The target is a protein from Streptomycetaceae that contains an RNA polymerase sigma-70 region 4 domain. Its binding site is largely helical, with hydrophobic side chains lying among charged and polar ones.

The target sequence was: MTSRPDDDDVEEVRRVEDLISALEAVEDPTDRFRRAGELLATWSTQQSRISGIRQQVVVSLRAEGVSYRKIAKTLGVSPVRVQQIEKGETSHKRGKARPKSDSVSHGNESSDGRTESR

The starting design was a 63-residue minibinder, two helices joined by a loop, with the sequence: MSKAEADEQIRLLNEAFKRGFDRVIALIRKNPLMTDEEITSHTRRVIGGYIDEMTRILRKAKQ

A model of the two together, with the target as the first chain:
């Protein structure tokens, strides 16, 4: 229950690793390079289409006078993210560095005090 | 499988990939308030299928 996002991340990584392995097994180096580049370009193109549609939605709601906070609740993102979407930023990367390691909670930390993946 | 056959299957797969995103975009146009989580679920499914099929094709193209 509490580790559902980690399971999705692990399975996603496995799929990508399998694809990379299959690409590496392509004997013709020119085909190998071409197929990898085509795959990345295809993914980027489709993601950009999604970002563009979301930008248009935010712009329309703002034109109707809807606050960033209300838009954020509706779309399931942070208000800062709404502003980024309005500007056309394509941010899908959770920070590689931990952008906020807030939340020390509990007086006594449990035995999970070890560092997990960042 | 020959390189030409693999290239053809990959071309068809790329078309199916685009159609998968066409459907996600159509859903967003019909429900502009769709949550980020739901959009991610749809796109992850399309991408996962693409990865699985591409892996299968590449493995079959190898002698």
């Amino acid at each position: 229950m509490t580790s559902r996002p980690d399971d999705d991340d692990v399975e996603e990584v496995r799929r990508v690793e399998d694809l990379i392995s299959a690409l590496e097994a392509v004997e013709d180096p020119t085909d190998r390079f071409r197929r990898a580049g085509e795959l990345l370009a295809t993914w980027s193109t489709q993601q950009s289409r999604i970002s563009g549609i979301r930008q248009q939605v935010v712009v329309s709601l703002r034109a109707e006078g809807v606050s960033y906070r209300k838009i954020a609740k509706t779309l399931g993102v942070s208000p800062v993210r709404v502003q980024q979407i309005e500007k056309g930023e394509t941010s899908h990367k959770r920070g590689k560095a931990r952008p906020k390691s807030d939340s020390v909670s509990h007086g006594n930390e449990s035995s999970d005090g070890r560092t997990e993946s960042r | 499988m020959s390189k030409a056959e693999a290239d053809e299957q990959i071309r068809l797969l790329n078309e199916a990939f685009k159609r998968g995103f066409d459907r996600v975009i159509a859903l967003i146009r019909k429900n502009p308030l769709m949550t980020d989580e739901e959009i991610t679920s749809h796109t992850r499914r399309v991408i996962g299928g693409y990865i699985d099929e591409m892996t299968r094709i590449l493995r079959k193209a190898k002698q």

In the starting complex, the binder's first helix ran from target Asp31 and Arg35, past Trp43, to Ile50 and Ile53. Its loop reached target Thr74, and its second helix returned across Trp43 to Leu19 and Leu23. All structures and changes in binding described here were computed, not measured. Each trial was made on the best design so far, called the current lead, and compared with it.

The first trial, R59I, replaced an arginine in the second helix that only grazed target Asp18 and Ala22. Following this change, predicted binding was essentially unaltered, and the starting design remained the current lead. Ile59 merely brushed target Ala22, so the position probably lay too far toward the rim for a hydrophobic side chain to become usefully buried.

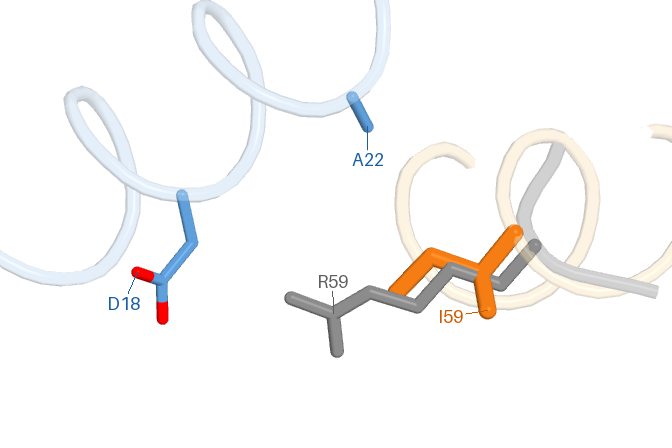
R59I is shown with the old side chain in gray, the new one in orange, and target Asp18 and Ala22 in blue. The close-ups each come from a single predicted structure, whose polar contacts are dashed; the text goes by what most predictions agree on, which may be fewer bonds.

The second trial, I28M, changed a first-helix residue that rested against target Ile50 and Ile53. Relative to the current lead, it strengthened the predicted association and was carried forward. Met28 kept the same partners, while binder Pro32 lost contact with target Val57. The longer, unbranched methionine may have adapted better to this hydrophobic patch, although the contacts alone did not explain the gain.

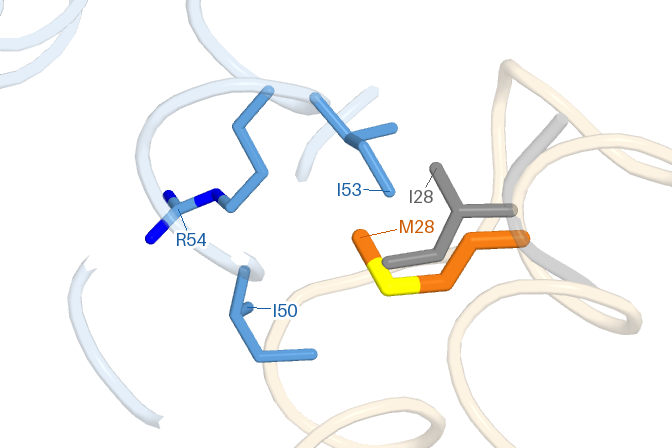
I28M is shown beside target Ile50, Ile53 and Arg54.

The third trial combined L27M/I47Q/G49H. Binder Ile47 lay against target Trp43, whereas Leu27 and Gly49 had no lasting contact with the target. In the modelled complex, the variant bound more favorably than the current lead, and all three changes were kept. Binder Gln47 still met Trp43, Met27 and His49 found no steady partners, and Ile10 lost its packing against target Arg35. Replacing a glycine often stabilizes a helix, which may have helped, but the effect could not be assigned to any one change.

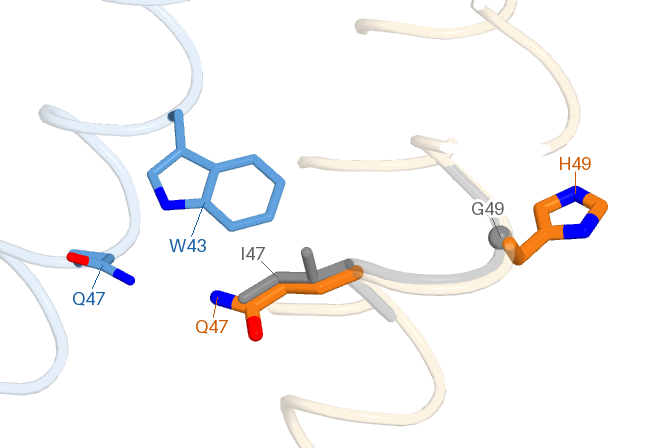
Binder changes I47Q and G49H are shown with the target's Trp43 and Gln47.

The fourth trial, T43I, altered a second-helix threonine that touched target Ile50. The predicted affinity roughly equalled that of the current lead, so threonine was retained. Ile43 also touched Ile50. Elsewhere, binder Ile10 regained target Arg35 and binder Leu33 reached target Leu61, but binder Ile39 parted from target Arg54. These gains and losses may have cancelled.

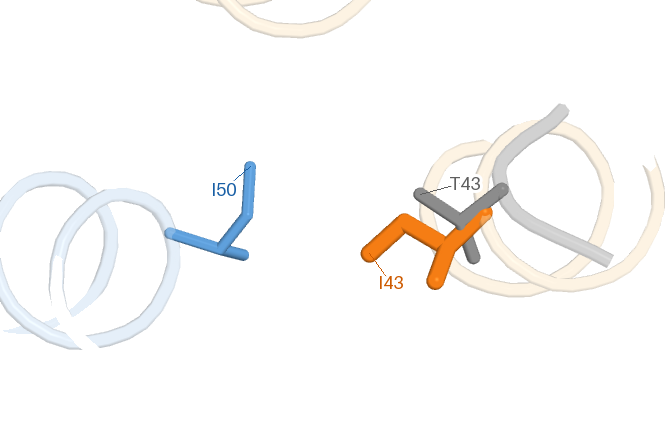
T43I is shown next to target Ile50.

The fifth trial was A6E/Q47S/K62F. Binder Ala6 skimmed target Arg35, Gln47 lay against target Trp43, and Lys62 against target Ala25. Following these changes, computed binding was about the same, and none was kept. Glu6 packed against Arg35 and formed a salt bridge with it, Ser47 stayed on Trp43, and Phe62 had no stable partner. Binder Ile10 and Arg44 gained contact with target Arg35 and Asp8, respectively, while binder Asn14 left target Thr42. Any benefit of the new charge pair may have been offset by the lost packing.

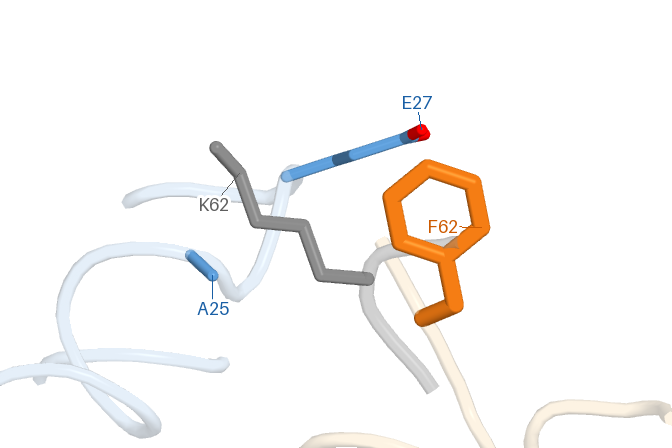
K62F is shown with target Ala25 and Glu27.

The sixth trial, E37A, replaced a glutamate near the beginning of the second helix that made no sustained contact with the target. Relative to the current lead, it strengthened the modelled association and was adopted. Ala37 did not engage the target either, so the contacts offered no explanation. Alanine favors helices, and removing a negative charge beside binder Asp36 could have eased local repulsion, making an effect on the binder's own fold plausible.

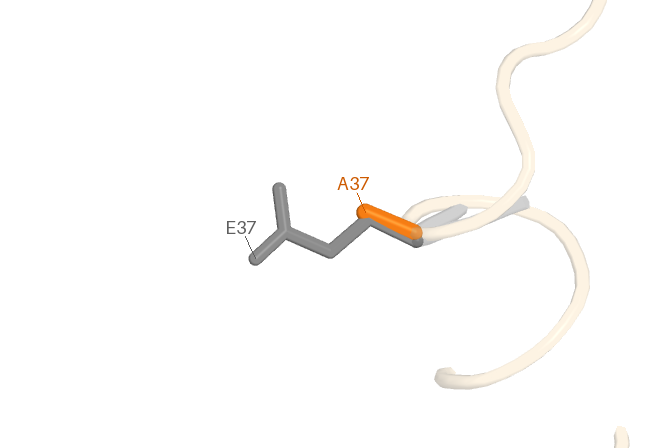
E37A is shown with no target residue near enough to be drawn.

The seventh trial, L33F, changed a loop leucine that leaned on target Thr74. In the computed complex, this variant bound less favorably than the current lead and was set aside. Phe33 kept the contact with Thr74 and also reached target Leu61. The rigid ring may have been awkward for the loop to accommodate, a reminder that additional contact need not mean a better fit.

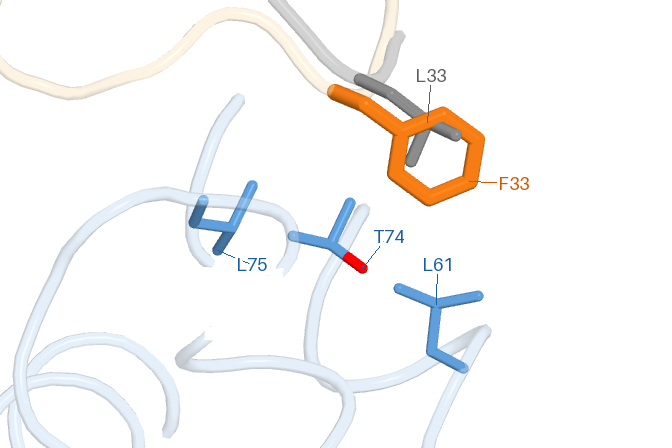
L33F is shown among target Leu61, Thr74 and Leu75.

The eighth trial was D36Y/I51E/A61T. Binder Asp36 formed a salt bridge with target Arg54, touched Val77 and shared a backbone hydrogen bond with Leu75. Binder Ile51 nestled among target Arg15, Leu19 and Trp43, and binder Ala61 just reached target Arg35. The expected affinity was close to that of the current lead, which stayed in place. Tyr36 traded the salt bridge for packing against Arg54 and kept its other contacts, Glu51 lost Trp43, and Thr61 had no steady partner. Binder Thr55 and Gln63 gained hydrogen bonds to the backbone of target Leu19 and Glu27, respectively. These may have compensated for the losses, which also included packing by binder Lys3, Asn14 and Met54.

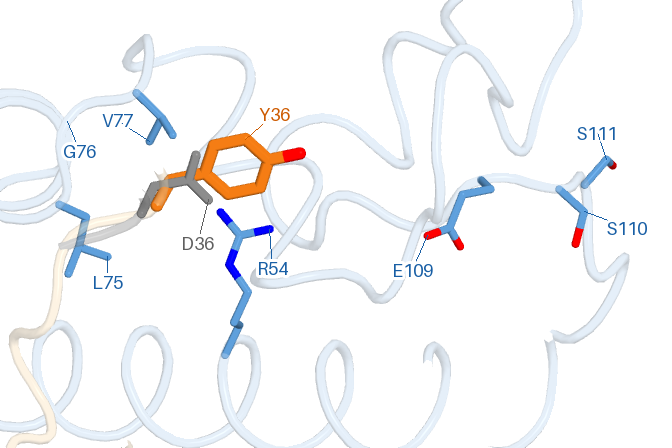
D36Y is shown with nearby target residues, including Arg54, Leu75, Gly76 and Val77.

The ninth trial was K3T/N14D/K62L. Binder Lys3 formed a salt bridge with target Asp31 but also sat near the like-charged Arg34, while binder Asn14 and Lys62 touched target Thr42 and Ala25, respectively. Following these changes, predicted binding was little altered, and they were not retained. Thr3 only grazed target Arg35, Asp14 stayed against Thr42, and Leu62 settled on target Val26 and Arg35. Removing Lys3 eliminated both an attraction and a repulsion, perhaps at little net cost.

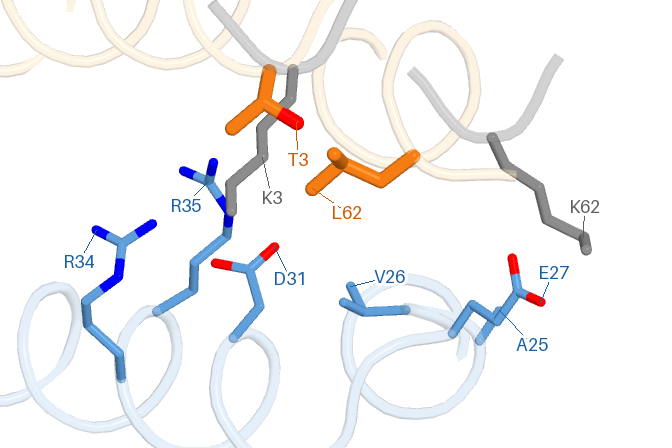
K62L and K3T are shown with target Ala25, Val26, Glu27, Asp31, Arg34 and Arg35.

The tenth trial, R59K, again replaced the arginine that lightly touched target Asp18 and Ala22. Relative to the current lead, it did not appreciably alter the computed association, and arginine stayed. Lys59 preserved the charge and made only glancing contact with Ala22. Like the isoleucine variant, it suggested that this position contributed little to the interface.

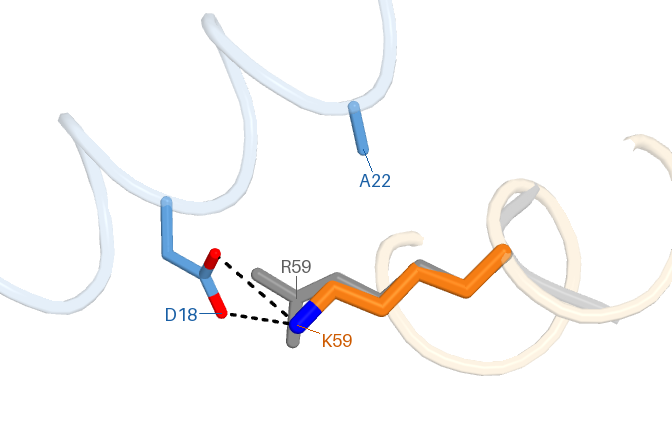
R59K is shown near target Asp18 and Ala22.

The eleventh trial, D22N, changed a first-helix aspartate that formed a salt bridge with target Arg49. In the modelled complex, the variant bound about as favorably as the current lead and did not replace it. Asn22 made a hydrogen bond to Arg49, and binder Lys18 no longer lay close to that arginine's positive charge. The hydrogen bond and the relief of repulsion may together have made up for the salt bridge.

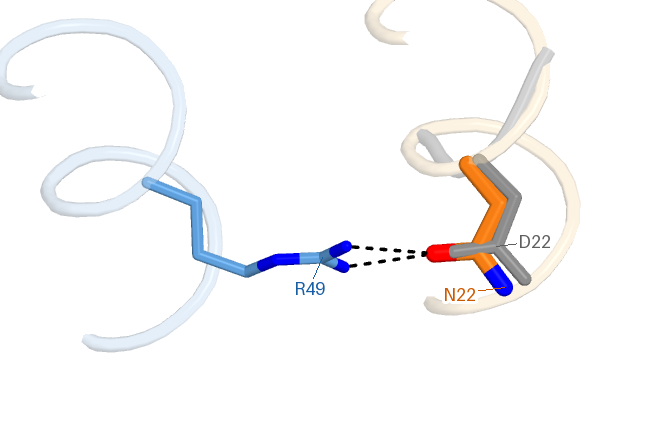
D22N is shown beside target Arg49.

The twelfth trial was K18Y/F21S/R59A. Binder Lys18 touched target Gln46 near Arg49, Phe21 lay across target Gln46 and Ile50, and Arg59 skimmed target Asp18 and Ala22. The predicted affinity trailed that of the current lead, and the changes were dropped. Tyr18 rested on target Thr45, Ser21 hydrogen-bonded to Gln46 without reaching Ile50, and Ala59 had no lasting contact. Binder Met54 also lost target Leu39, while binder Arg44 gained target Asp8. Removal of the phenyl ring from Ile50 was a likely cause, though it was not tested alone.

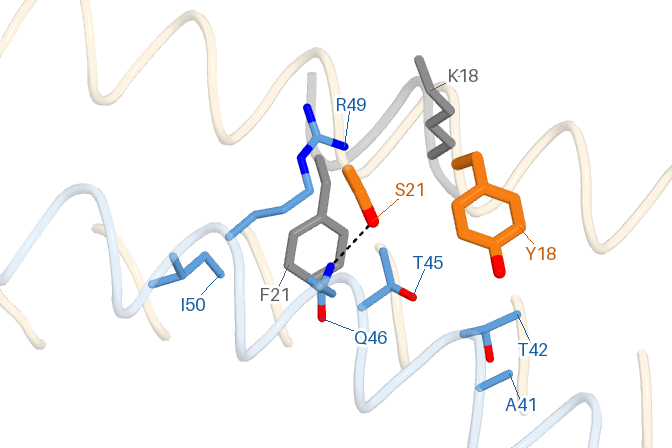
K18Y and F21S are shown with target residues including Thr45, Gln46, Arg49 and Ile50.

The thirteenth trial was K18Y/M54D/A61D. Binder Lys18 lay against target Gln46, Met54 packed against target Leu19 and Leu39, and Ala61 brushed target Arg35. Following these changes, predicted binding was greatly reduced, and the current lead stood. The variant could not be placed reliably on the target, so its contacts were unknown. Aspartate at position 54 would have put a charge against leucines, where shedding its water would be costly. This was a plausible cause, but the other changes could also have contributed.

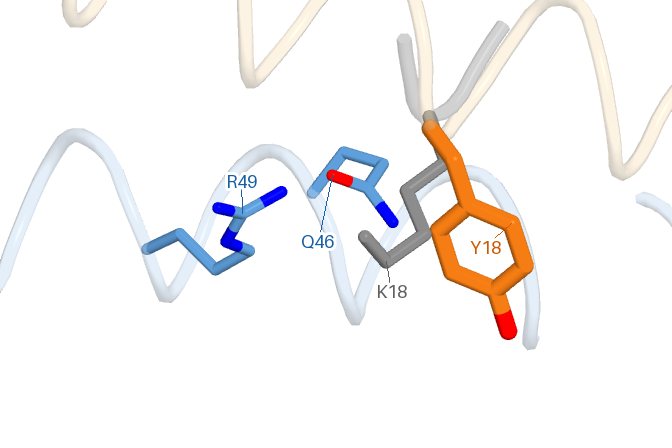
K18Y is shown near target Gln46 and Arg49, with the variant overlaid on the current lead's pose.

The fourteenth trial, L33K, returned to the loop leucine touching target Thr74. Relative to the current lead, it left the predicted association much the same and was not kept. Lys33 also lay against Thr74. Its flexible aliphatic stem could probably stand in for leucine in a way that the stiffer phenylalanine could not.

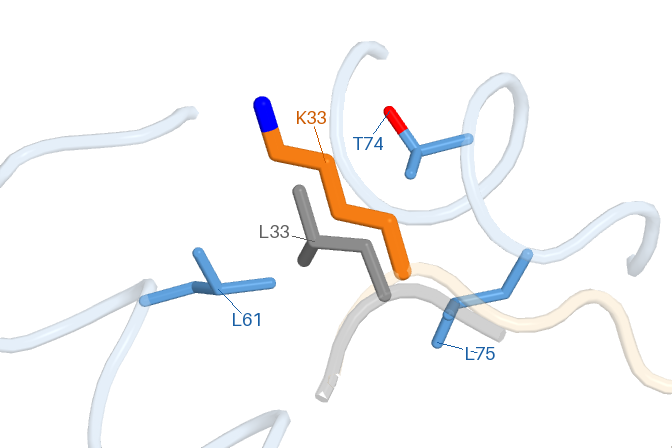
L33K is shown among target Leu61, Thr74 and Leu75.

The fifteenth trial, D52H, replaced a second-helix aspartate that formed a salt bridge with target Arg15. In the computed complex, the variant bound about as favorably as the current lead, so aspartate remained. His52 made no steady contact, but binder Ile51 gained packing against target Val16. Either that packing compensated, or the salt bridge had contributed little, as is common for charge pairs exposed to water.

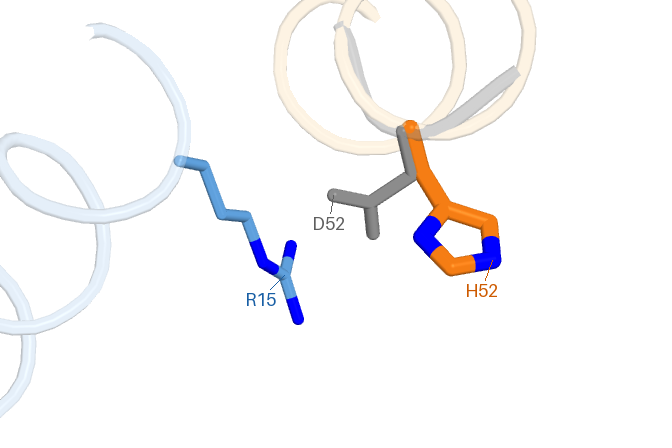
D52H is shown next to target Arg15.

The sixteenth trial, I10E, changed a first-helix isoleucine that lay along target Arg35. The modelled affinity approximately matched that of the current lead, and the change was not adopted. Glu10 formed salt bridges with target Arg34 and Arg35 but came near the like-charged Glu38. Target Asp31 lost its salbridge partner, binder Lys3, and now lay close to binder Asp7, while binder Met54 lost target Leu39. On this patch of mixed charge, the new attractions appeared to be balanced by repulsion and lost contacts.

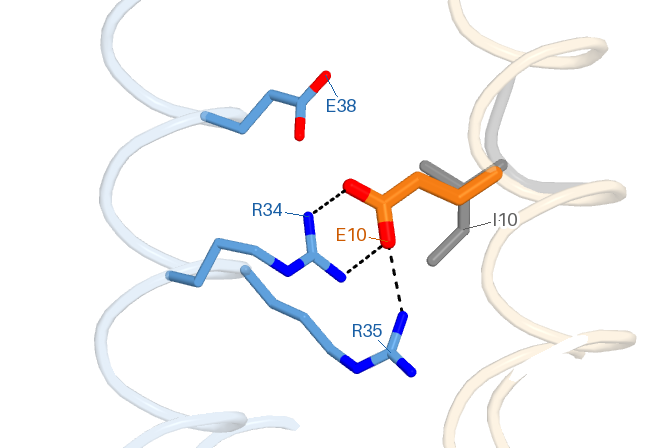
I10E is shown with target Arg34, Arg35 and Glu38.

The best design overall therefore carried L27M/I28M/E37A/I47Q/G49H. It was predicted to bind far better than the starting design, and its interface was modelled with confidence.

Its sequence was: MSKAEADEQIRLLNEAFKRGFDRVIAMMRKNPLMTDAEITSHTRRVQGHYIDEMTRILRKAKQ

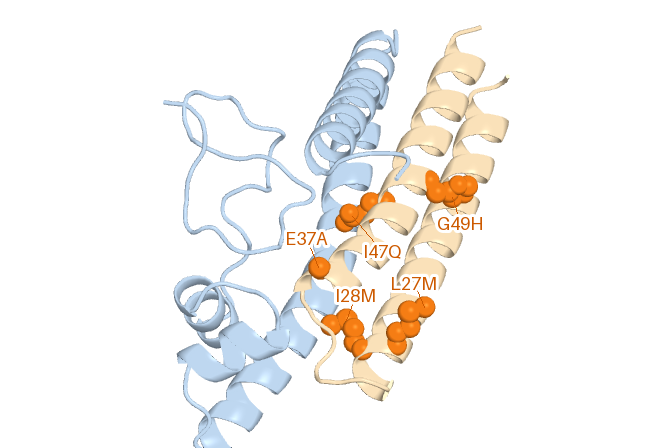
The whole final complex is shown with the target in pale blue, the binder in pale orange, and the side chains of L27M/I28M/E37A/I47Q/G49H as orange spheres.

Taken together, the predictions favored a binder that covered the target's hydrophobic surface with large nonpolar or aromatic side chains. Binder Phe21, Ile25 and Met28 covered the patch around target Ile50 and Ile53, with methionine preferred to isoleucine at position 28. Binder Phe17, Tyr50 and Ile51 surrounded target Trp43, while binder Met54 and Leu58 extended the packing over target Leu19, Leu39 and Leu23. Several of these positions were never varied, so their importance was inferred from structure alone. Away from the interface, alanine was preferred to glutamate at binder position 37.

Binder Asp7, Asp22, Asp36 and Asp52 paired with target arginines, and binder Arg44 with target Asp9 and Glu12. Such pairs seemed more negotiable, since variants that added or removed salt bridges had about the same predicted affinity. Binder position 59 tolerated different side chains, and loop position 33 accepted leucine or lysine. The predictions argued against phenylalanine in that loop position and, on the less direct evidence of combined changes, against a small polar residue at binder position 21 or a negative charge at position 54.